Client: The target is a DUF309 domain-containing protein from Alphaproteobacteria.

Target sequence: MRVPLPPYAYVPGRTPRHDEGRWDEVRATVKLGMDADELAASPAFTAGMAFFENGYFWEAHEVWEAVWMACPPNSAEHRFVQALIQLANAELKLAMEKPRAALRLCAIAAAHLDEAASGGAANLCGVRVAWVGDRLGACRCRITKLRENAL

Starting minibinder: SAELRRRELRFRAYLLAKRLIEREIRRTGATDAAAIQKIIDRVLAEIDAEHPGLGEDLRRSFEDLDFFNVD

Predicted starting complex, target first:
Amino acid sequence: MRVPLPPYAYVPGRTPRHDEGRWDEVRATVKLGMDADELAASPAFTAGMAFFENGYFWEAHEVWEAVWMACPPNSAEHRFVQALIQLANAELKLAMEKPRAALRLCAIAAAHLDEAASGGAANLCGVRVAWVGDRLGACRCRITKLRENAL
Amino acid sequence: SAELRRRELRFRAYLLAKRLIEREIRRTGATDAAAIQKIIDRVLAEIDAEHPGLGEDLRRSFEDLDFFNVD
Repeated sequence: MRVPLPPYAYVPGRTPRHDEGRWDEVRATVKLGMDADELAASPAFTAGMAFFENGYFWEAHEVWEAVWMACPPNSAEHRFVQALIQLANAELKLAMEKPRAALRLCAIAAAHLDEAASGGAANLCGVRVAWVGDRLGACRCRITKLRENAL
Repeated sequence: SAELRRRELRFRAYLLAKRLIEREIRRTGATDAAAIQKIIDRVLAEIDAEHPGLGEDLRRSFEDLDFFNVD
């Protein structure tokens, strides 16, 4: 399944919301009983990566939730996908000009990333743990710059 | 299996509950934490009425994501 980028990212308060059922077919590509490799290869996961990389943070969170719900509870994959979702949520809060909420979400995402990586894995779901850490660092840096400019 | 069927029910209920909560927030214009929590409580109570214990299980998932925080 190929998942196109929508014509714009939904940012609450700034852009129109997409049709409510828009991601239903993408989410339905996730099946319970999929192993970690199958989940990582699912259209829901891979579309979420493409959405995130292109600034579609609401949309990334929407499709990654299905992956998150399908992960075995308390697995490294479950914690890792949770960290991805919270990173997307933090980036969304920045786009909404809510840097305090973004900072809190970055801290939550970092904690889940640390839990996911506690077993020593360098990659989870085909994604480098360090890549997520780098994105969290970039997000925090932008928050810091925003706060400095507001002074 | 019974476990797989339970997980499937939970999966579907999560997505439905989230959609219902988002619709109610938009319809009522709820903007503060207390108003949003009342909406969450109402939706999850209805799910508990249909499937005892499921609404409370979903509450933990929503709390883990902190998605409905308005700060």

Consultant: All the structures and binding effects here come from computation rather than measurement.

Client: The binder's Arg23, in helix 1, forms a salt bridge with the target's Glu20. What does Arg23 to His do?

Consultant: Predicted affinity decreases. His23 makes no steady contact, and the binder's Arg19 also loses its bridge to Glu20. Histidine is shorter and mostly uncharged, so it probably cannot hold that acidic loop residue. The starting design remains the running best.

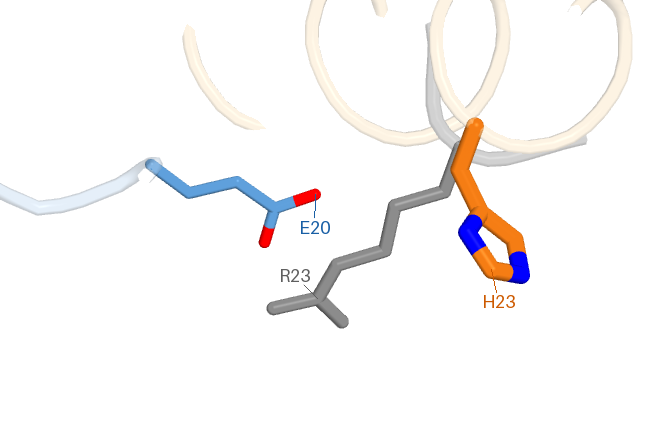
Arg23 to His beside target Glu20, with the old side chain gray, the new one orange and target residues blue. The close-ups each come from a single predicted structure, whose polar contacts are dashed; a bond that most other predictions lack is treated as absent in the text.

Client: Phe11, in the binder's first helix, rests against target Leu32, Ala66 and Met69. What about Phe11 to Arg?

Consultant: The modelled interaction is about the same, so the mutation is not kept. Arg11 still touches Leu32 and Met69 and hydrogen-bonds to the backbone of target Val30, which may make up for losing the ring.

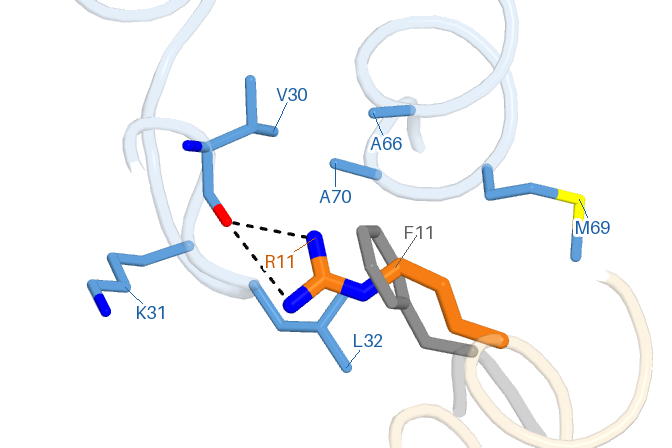
Phe11 to Arg among target Val30, Leu32, Ala66 and Met69.

Client: Near the start of that helix, binder Leu4 leans on target Leu32. And Leu4 to Ile?

Consultant: Predicted affinity hardly moves, and Leu4 stays. Ile4 only grazes Leu32, suggesting that this contact contributes little.

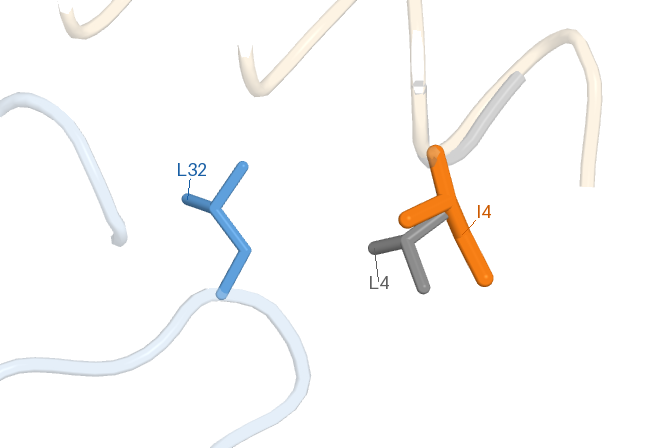
Leu4 to Ile next to target Leu32.

Client: Binder Glu22, also in helix 1, pairs with target Arg17, touches Trp58 and lies near the like-charged Glu62. How does Glu22 to Leu fare?

Consultant: The calculation has no real preference, so Glu22 remains. Leu22 keeps the Trp58 contact. Losing an attraction and a repulsion together may roughly cancel out.

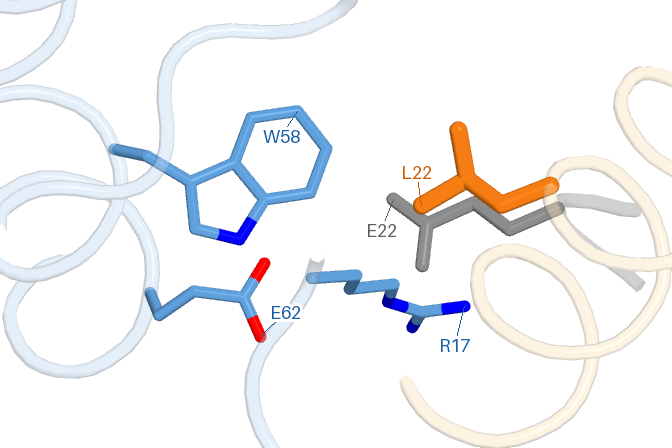
Glu22 to Leu with target Arg17, Trp58 and Glu62.

Client: A helical turn further on, binder Arg26 lies against target Arg17. What happens with Arg26 to Tyr?

Consultant: The modelled interaction gets much stronger, and this variant becomes the running best. Tyr26 still lies against Arg17, probably offering it an aromatic surface without the repulsion between positive charges. Elsewhere, binder Phe67 gains contacts with target Leu92 and Lys93, while binder Arg19 loses its bridge to Glu20.

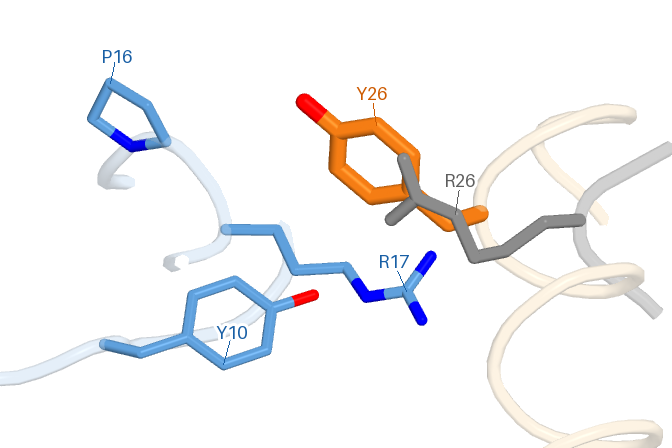
Arg26 to Tyr near target Tyr10, Pro16 and Arg17.

Client: With Tyr26 in place, binder Leu15 in mid-helix 1 touches target Arg27. What about Leu15 to Trp?

Consultant: It is disfavored by the calculation and dropped. Trp15 reaches target Glu65 and Ala66 as well as Arg27, but binder Leu4, Arg10 and Phe11 lose contacts with Leu32, Met69 and Ala66, respectively. The bulky ring may disturb how the helix sits.

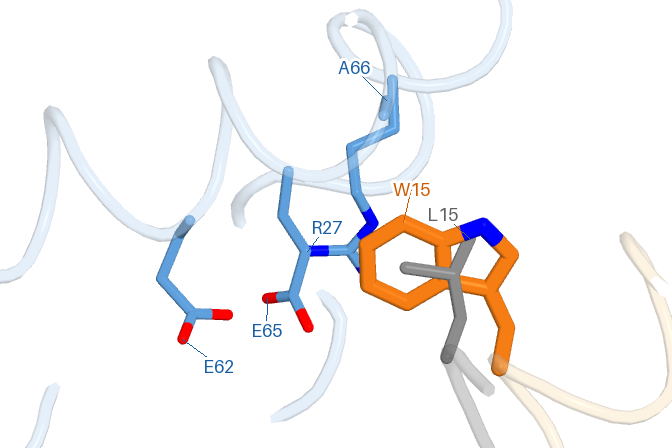
Leu15 to Trp among target Arg27, Glu62, Glu65 and Ala66.

Client: On the same helix, binder Arg19 touches target Glu20 and forms a salt bridge with Asp24, close to the positive Arg27. And Arg19 to Phe?

Consultant: Predicted affinity decreases sharply, so Arg19 stays. Phe19 still touches Glu20 but cannot pair with Asp24. That bridge apparently outweighs any repulsion from Arg27.

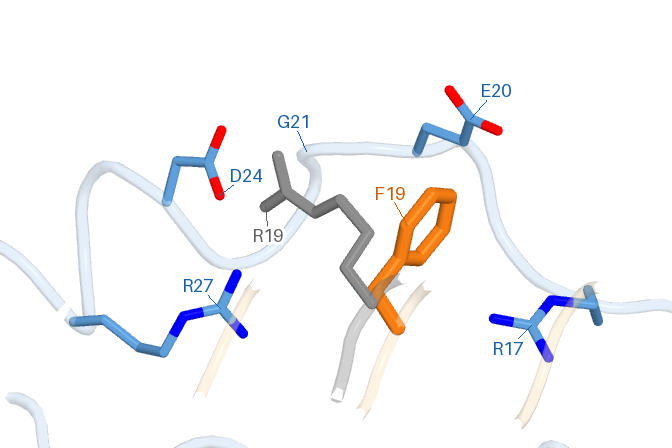
Arg19 to Phe near target Glu20, Asp24 and Arg27.

Client: In helix 3, binder Leu65 nestles against target Trp68, Gln82 and Gln86, with a backbone hydrogen bond to Gln86. What does Leu65 to Ala do?

Consultant: The modelled interaction gets weaker, and the running best is unchanged. Ala65 keeps the backbone bond but loses the side-chain packing. A methyl group is probably too small to fill this space.

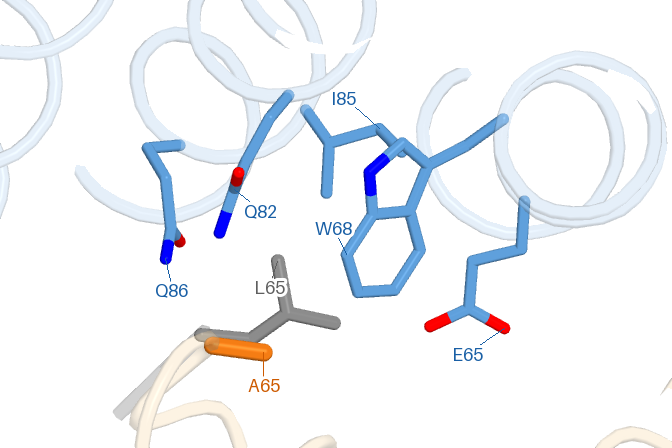
Leu65 to Ala with target Trp68, Gln82, Ile85 and Gln86.

Client: Phe67, in the binder's tail loop, contacts target Trp58, His61, Asn89 and Leu92, and its backbone bonds to Lys93. How about Phe67 to Asp?

Consultant: The calculation favors it, and it joins Tyr26 in the running best. Asp67 gives up the ring's contacts and sits near the negative target Glu65, but hydrogen-bonds to His61. The backbones of binder Asp64 and Leu65 gain bonds to target Gln82 and Asn89. A better-seated tail may be the reason, though the contacts don't fully explain the gain.

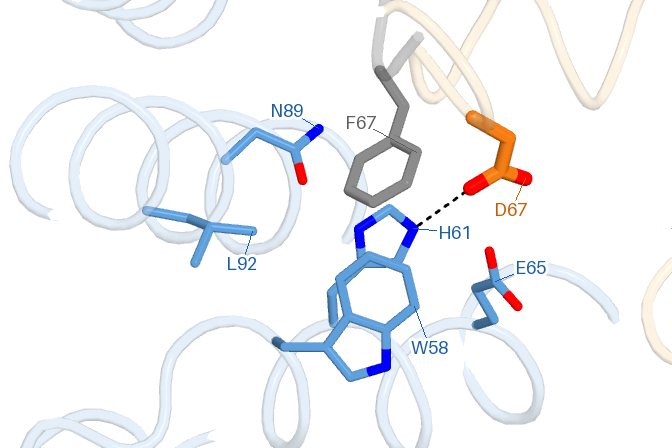
Phe67 to Asp among target Trp58, His61, Glu65, Asn89 and Leu92.

Client: In that design, binder Arg19 still touches target Glu20 and pairs with Asp24. What about Arg19 to Thr?

Consultant: This is computed to be strongly unfavorable and is not kept. Thr19 merely brushes target Arg17. Like phenylalanine, it loses the Asp24 bridge, which points to a need for a long, positive side chain.

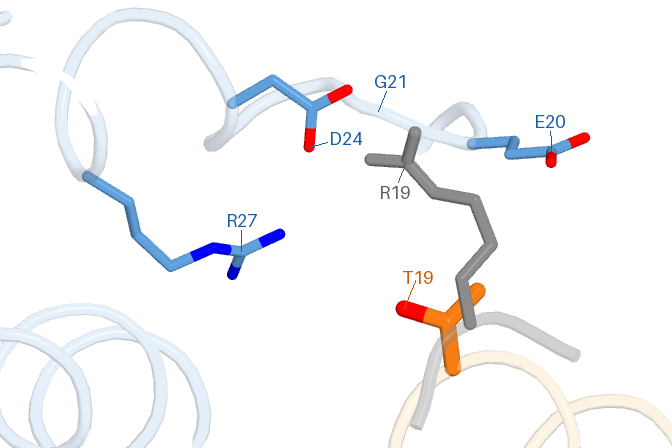
Arg19 to Thr near target Glu20, Asp24 and Arg27.

Client: Binder Arg23 still has its salt bridge to target Glu20. And Arg23 to Glu?

Consultant: There is a large decrease in predicted affinity, so Arg23 stays. Glu23 touches Glu20, presumably turning attraction into repulsion. Binder Arg7 also loses its hydrogen bond to the backbone of target Ala70.

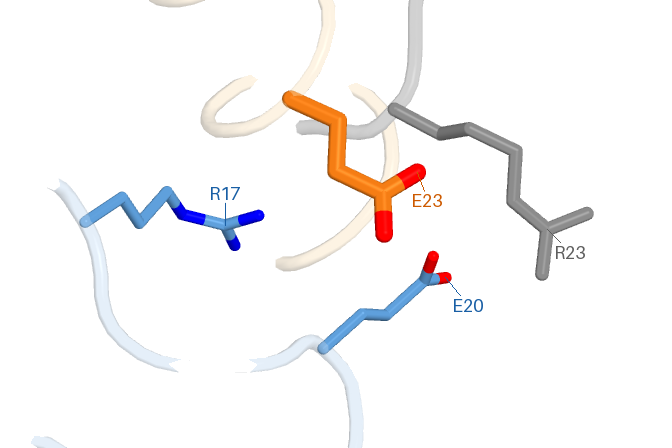
Arg23 to Glu beside target Arg17 and Glu20.

Client: Binder Leu15 now only skims target Arg27. What happens with Leu15 to Thr?

Consultant: The modelled interaction gets much weaker, and leucine is retained. Thr15 hydrogen-bonds to Arg27, but binder Tyr14 loses its bond to target Glu65, and binder Asp64 lets go of Trp68 and Gln82. As with tryptophan, a new contact comes with losses elsewhere. Leucine may help position the helix, which threonine is also less inclined to form.

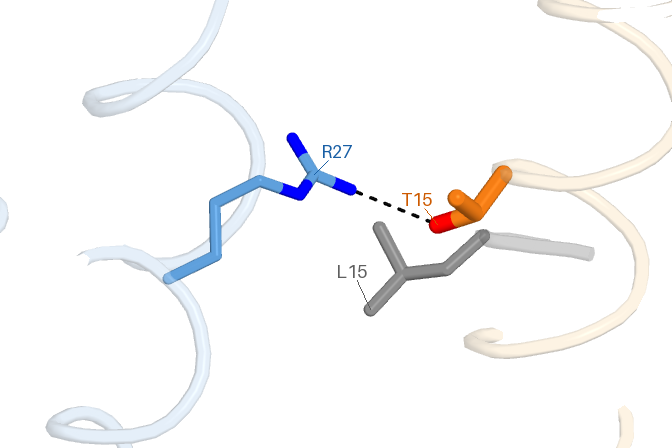
Leu15 to Thr next to target Arg27.

Client: Binder Leu65 now rests against target Glu65, Trp68 and Ile85, with its backbone bonded to Asn89. How does Leu65 to Asp fare?

Consultant: It is heavily disfavored by the calculation and set aside. Asp65 keeps the backbone bond but loses the packing and sits near the target's negative Glu65, and the binder shifts position. Together with alanine, this suggests the site needs hydrophobic bulk and tolerates negative charge poorly.

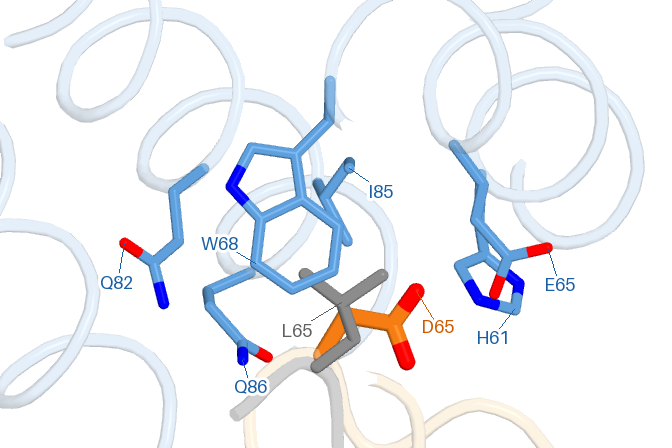
Leu65 to Asp among target Glu65, Trp68 and Ile85.

Client: Back at binder Arg23, the partner of target Glu20, what does Arg23 to Asn do?

Consultant: Predicted affinity decreases, leaving the running best as it is. Asn23 touches Glu20 and hydrogen-bonds to both it and target Arg17, but these neutral bonds apparently fall short of the salt bridge.

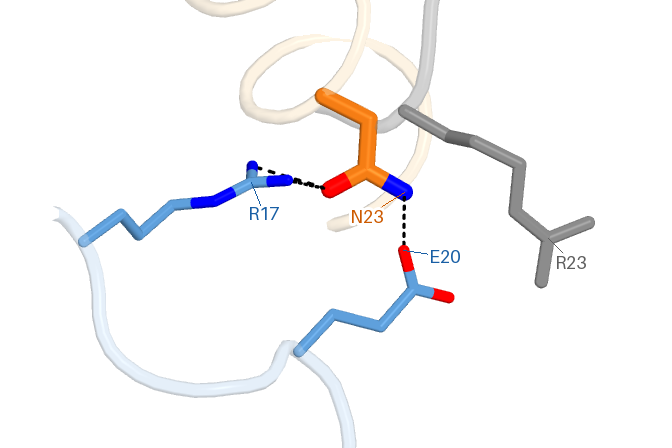
Arg23 to Asn with target Arg17 and Glu20.

Client: And Arg23 to Ile, at that same bridge to target Glu20?

Consultant: That is computed to be very unfavorable, so arginine stays. Ile23 lies against Glu20 with neither a charge nor a hydrogen bond to offer. Every replacement tried here removes the positive charge, the likely common cause.

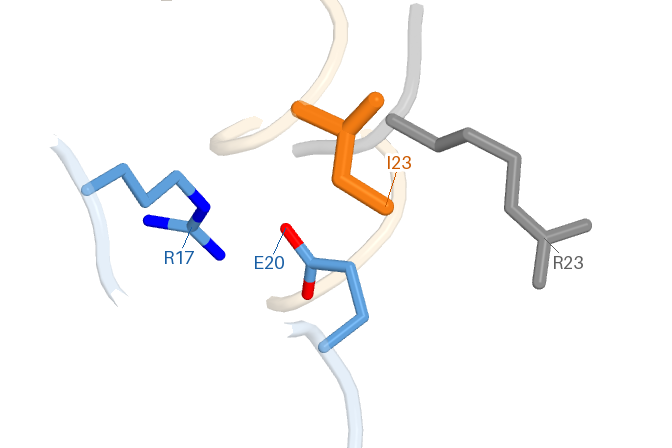
Arg23 to Ile near target Arg17 and Glu20.

Client: In the running best, binder Glu22 merely sits near the like-charged target Glu62. What about Glu22 to Met?

Consultant: The modelled interaction is essentially unchanged, and the mutation is not adopted. Met22 touches target Trp58, and binder Tyr26 gains a hydrogen bond to target Tyr10. As with leucine, trading the charge for a hydrophobic contact seems to matter little.

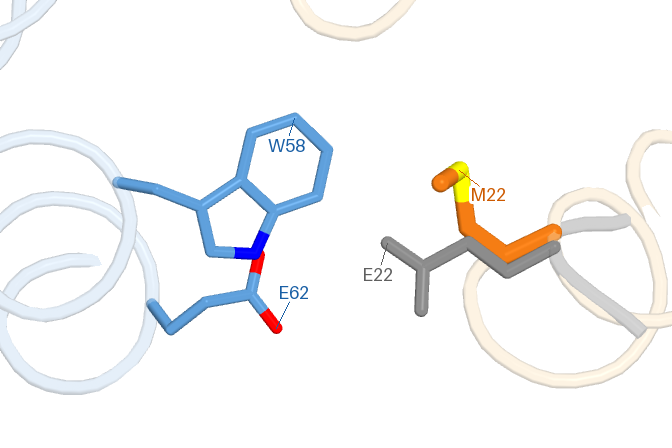
Glu22 to Met beside target Trp58 and Glu62.

Client: Which design is best overall?

Consultant: The one carrying Arg26 to Tyr and Phe67 to Asp. Its predicted affinity is far higher than the starting design's, and its interface is modelled with confidence.

Final sequence: SAELRRRELRFRAYLLAKRLIEREIYRTGATDAAAIQKIIDRVLAEIDAEHPGLGEDLRRSFEDLDDFNVD

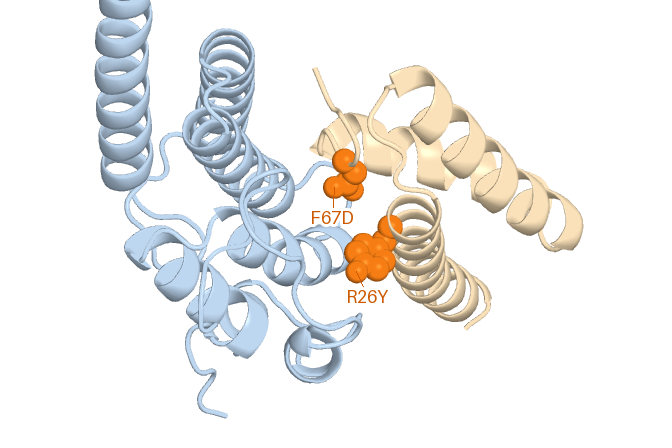
The final complex, with the target pale blue, the binder pale orange and the side chains that differ from the start as orange spheres.

Client: So what does this target want from a binder?

Consultant: On the binder's helix 1, the predictions favor arginines at 19 and 23, facing target Asp24 and Glu20, tyrosine at 26 against target Arg17, and leucine at 15. At the other end, they favor hydrophobic Leu65 against target Trp68 and Ile85, and a small polar Asp67 bonding to target His61.

Binder Tyr14 and Lys18 engage target Glu65, and binder Asp66 pairs with target Arg104, though no variant tests them. Binder positions 4, 11 and 22 tolerate the replacements tried.

The calculations argue against removing the positive charge at 19 or 23, placing one at 26, putting a very bulky or small polar residue at 15, and shrinking or acidifying 65. An extra contact alone is no guarantee of higher predicted affinity, especially when others are lost with it.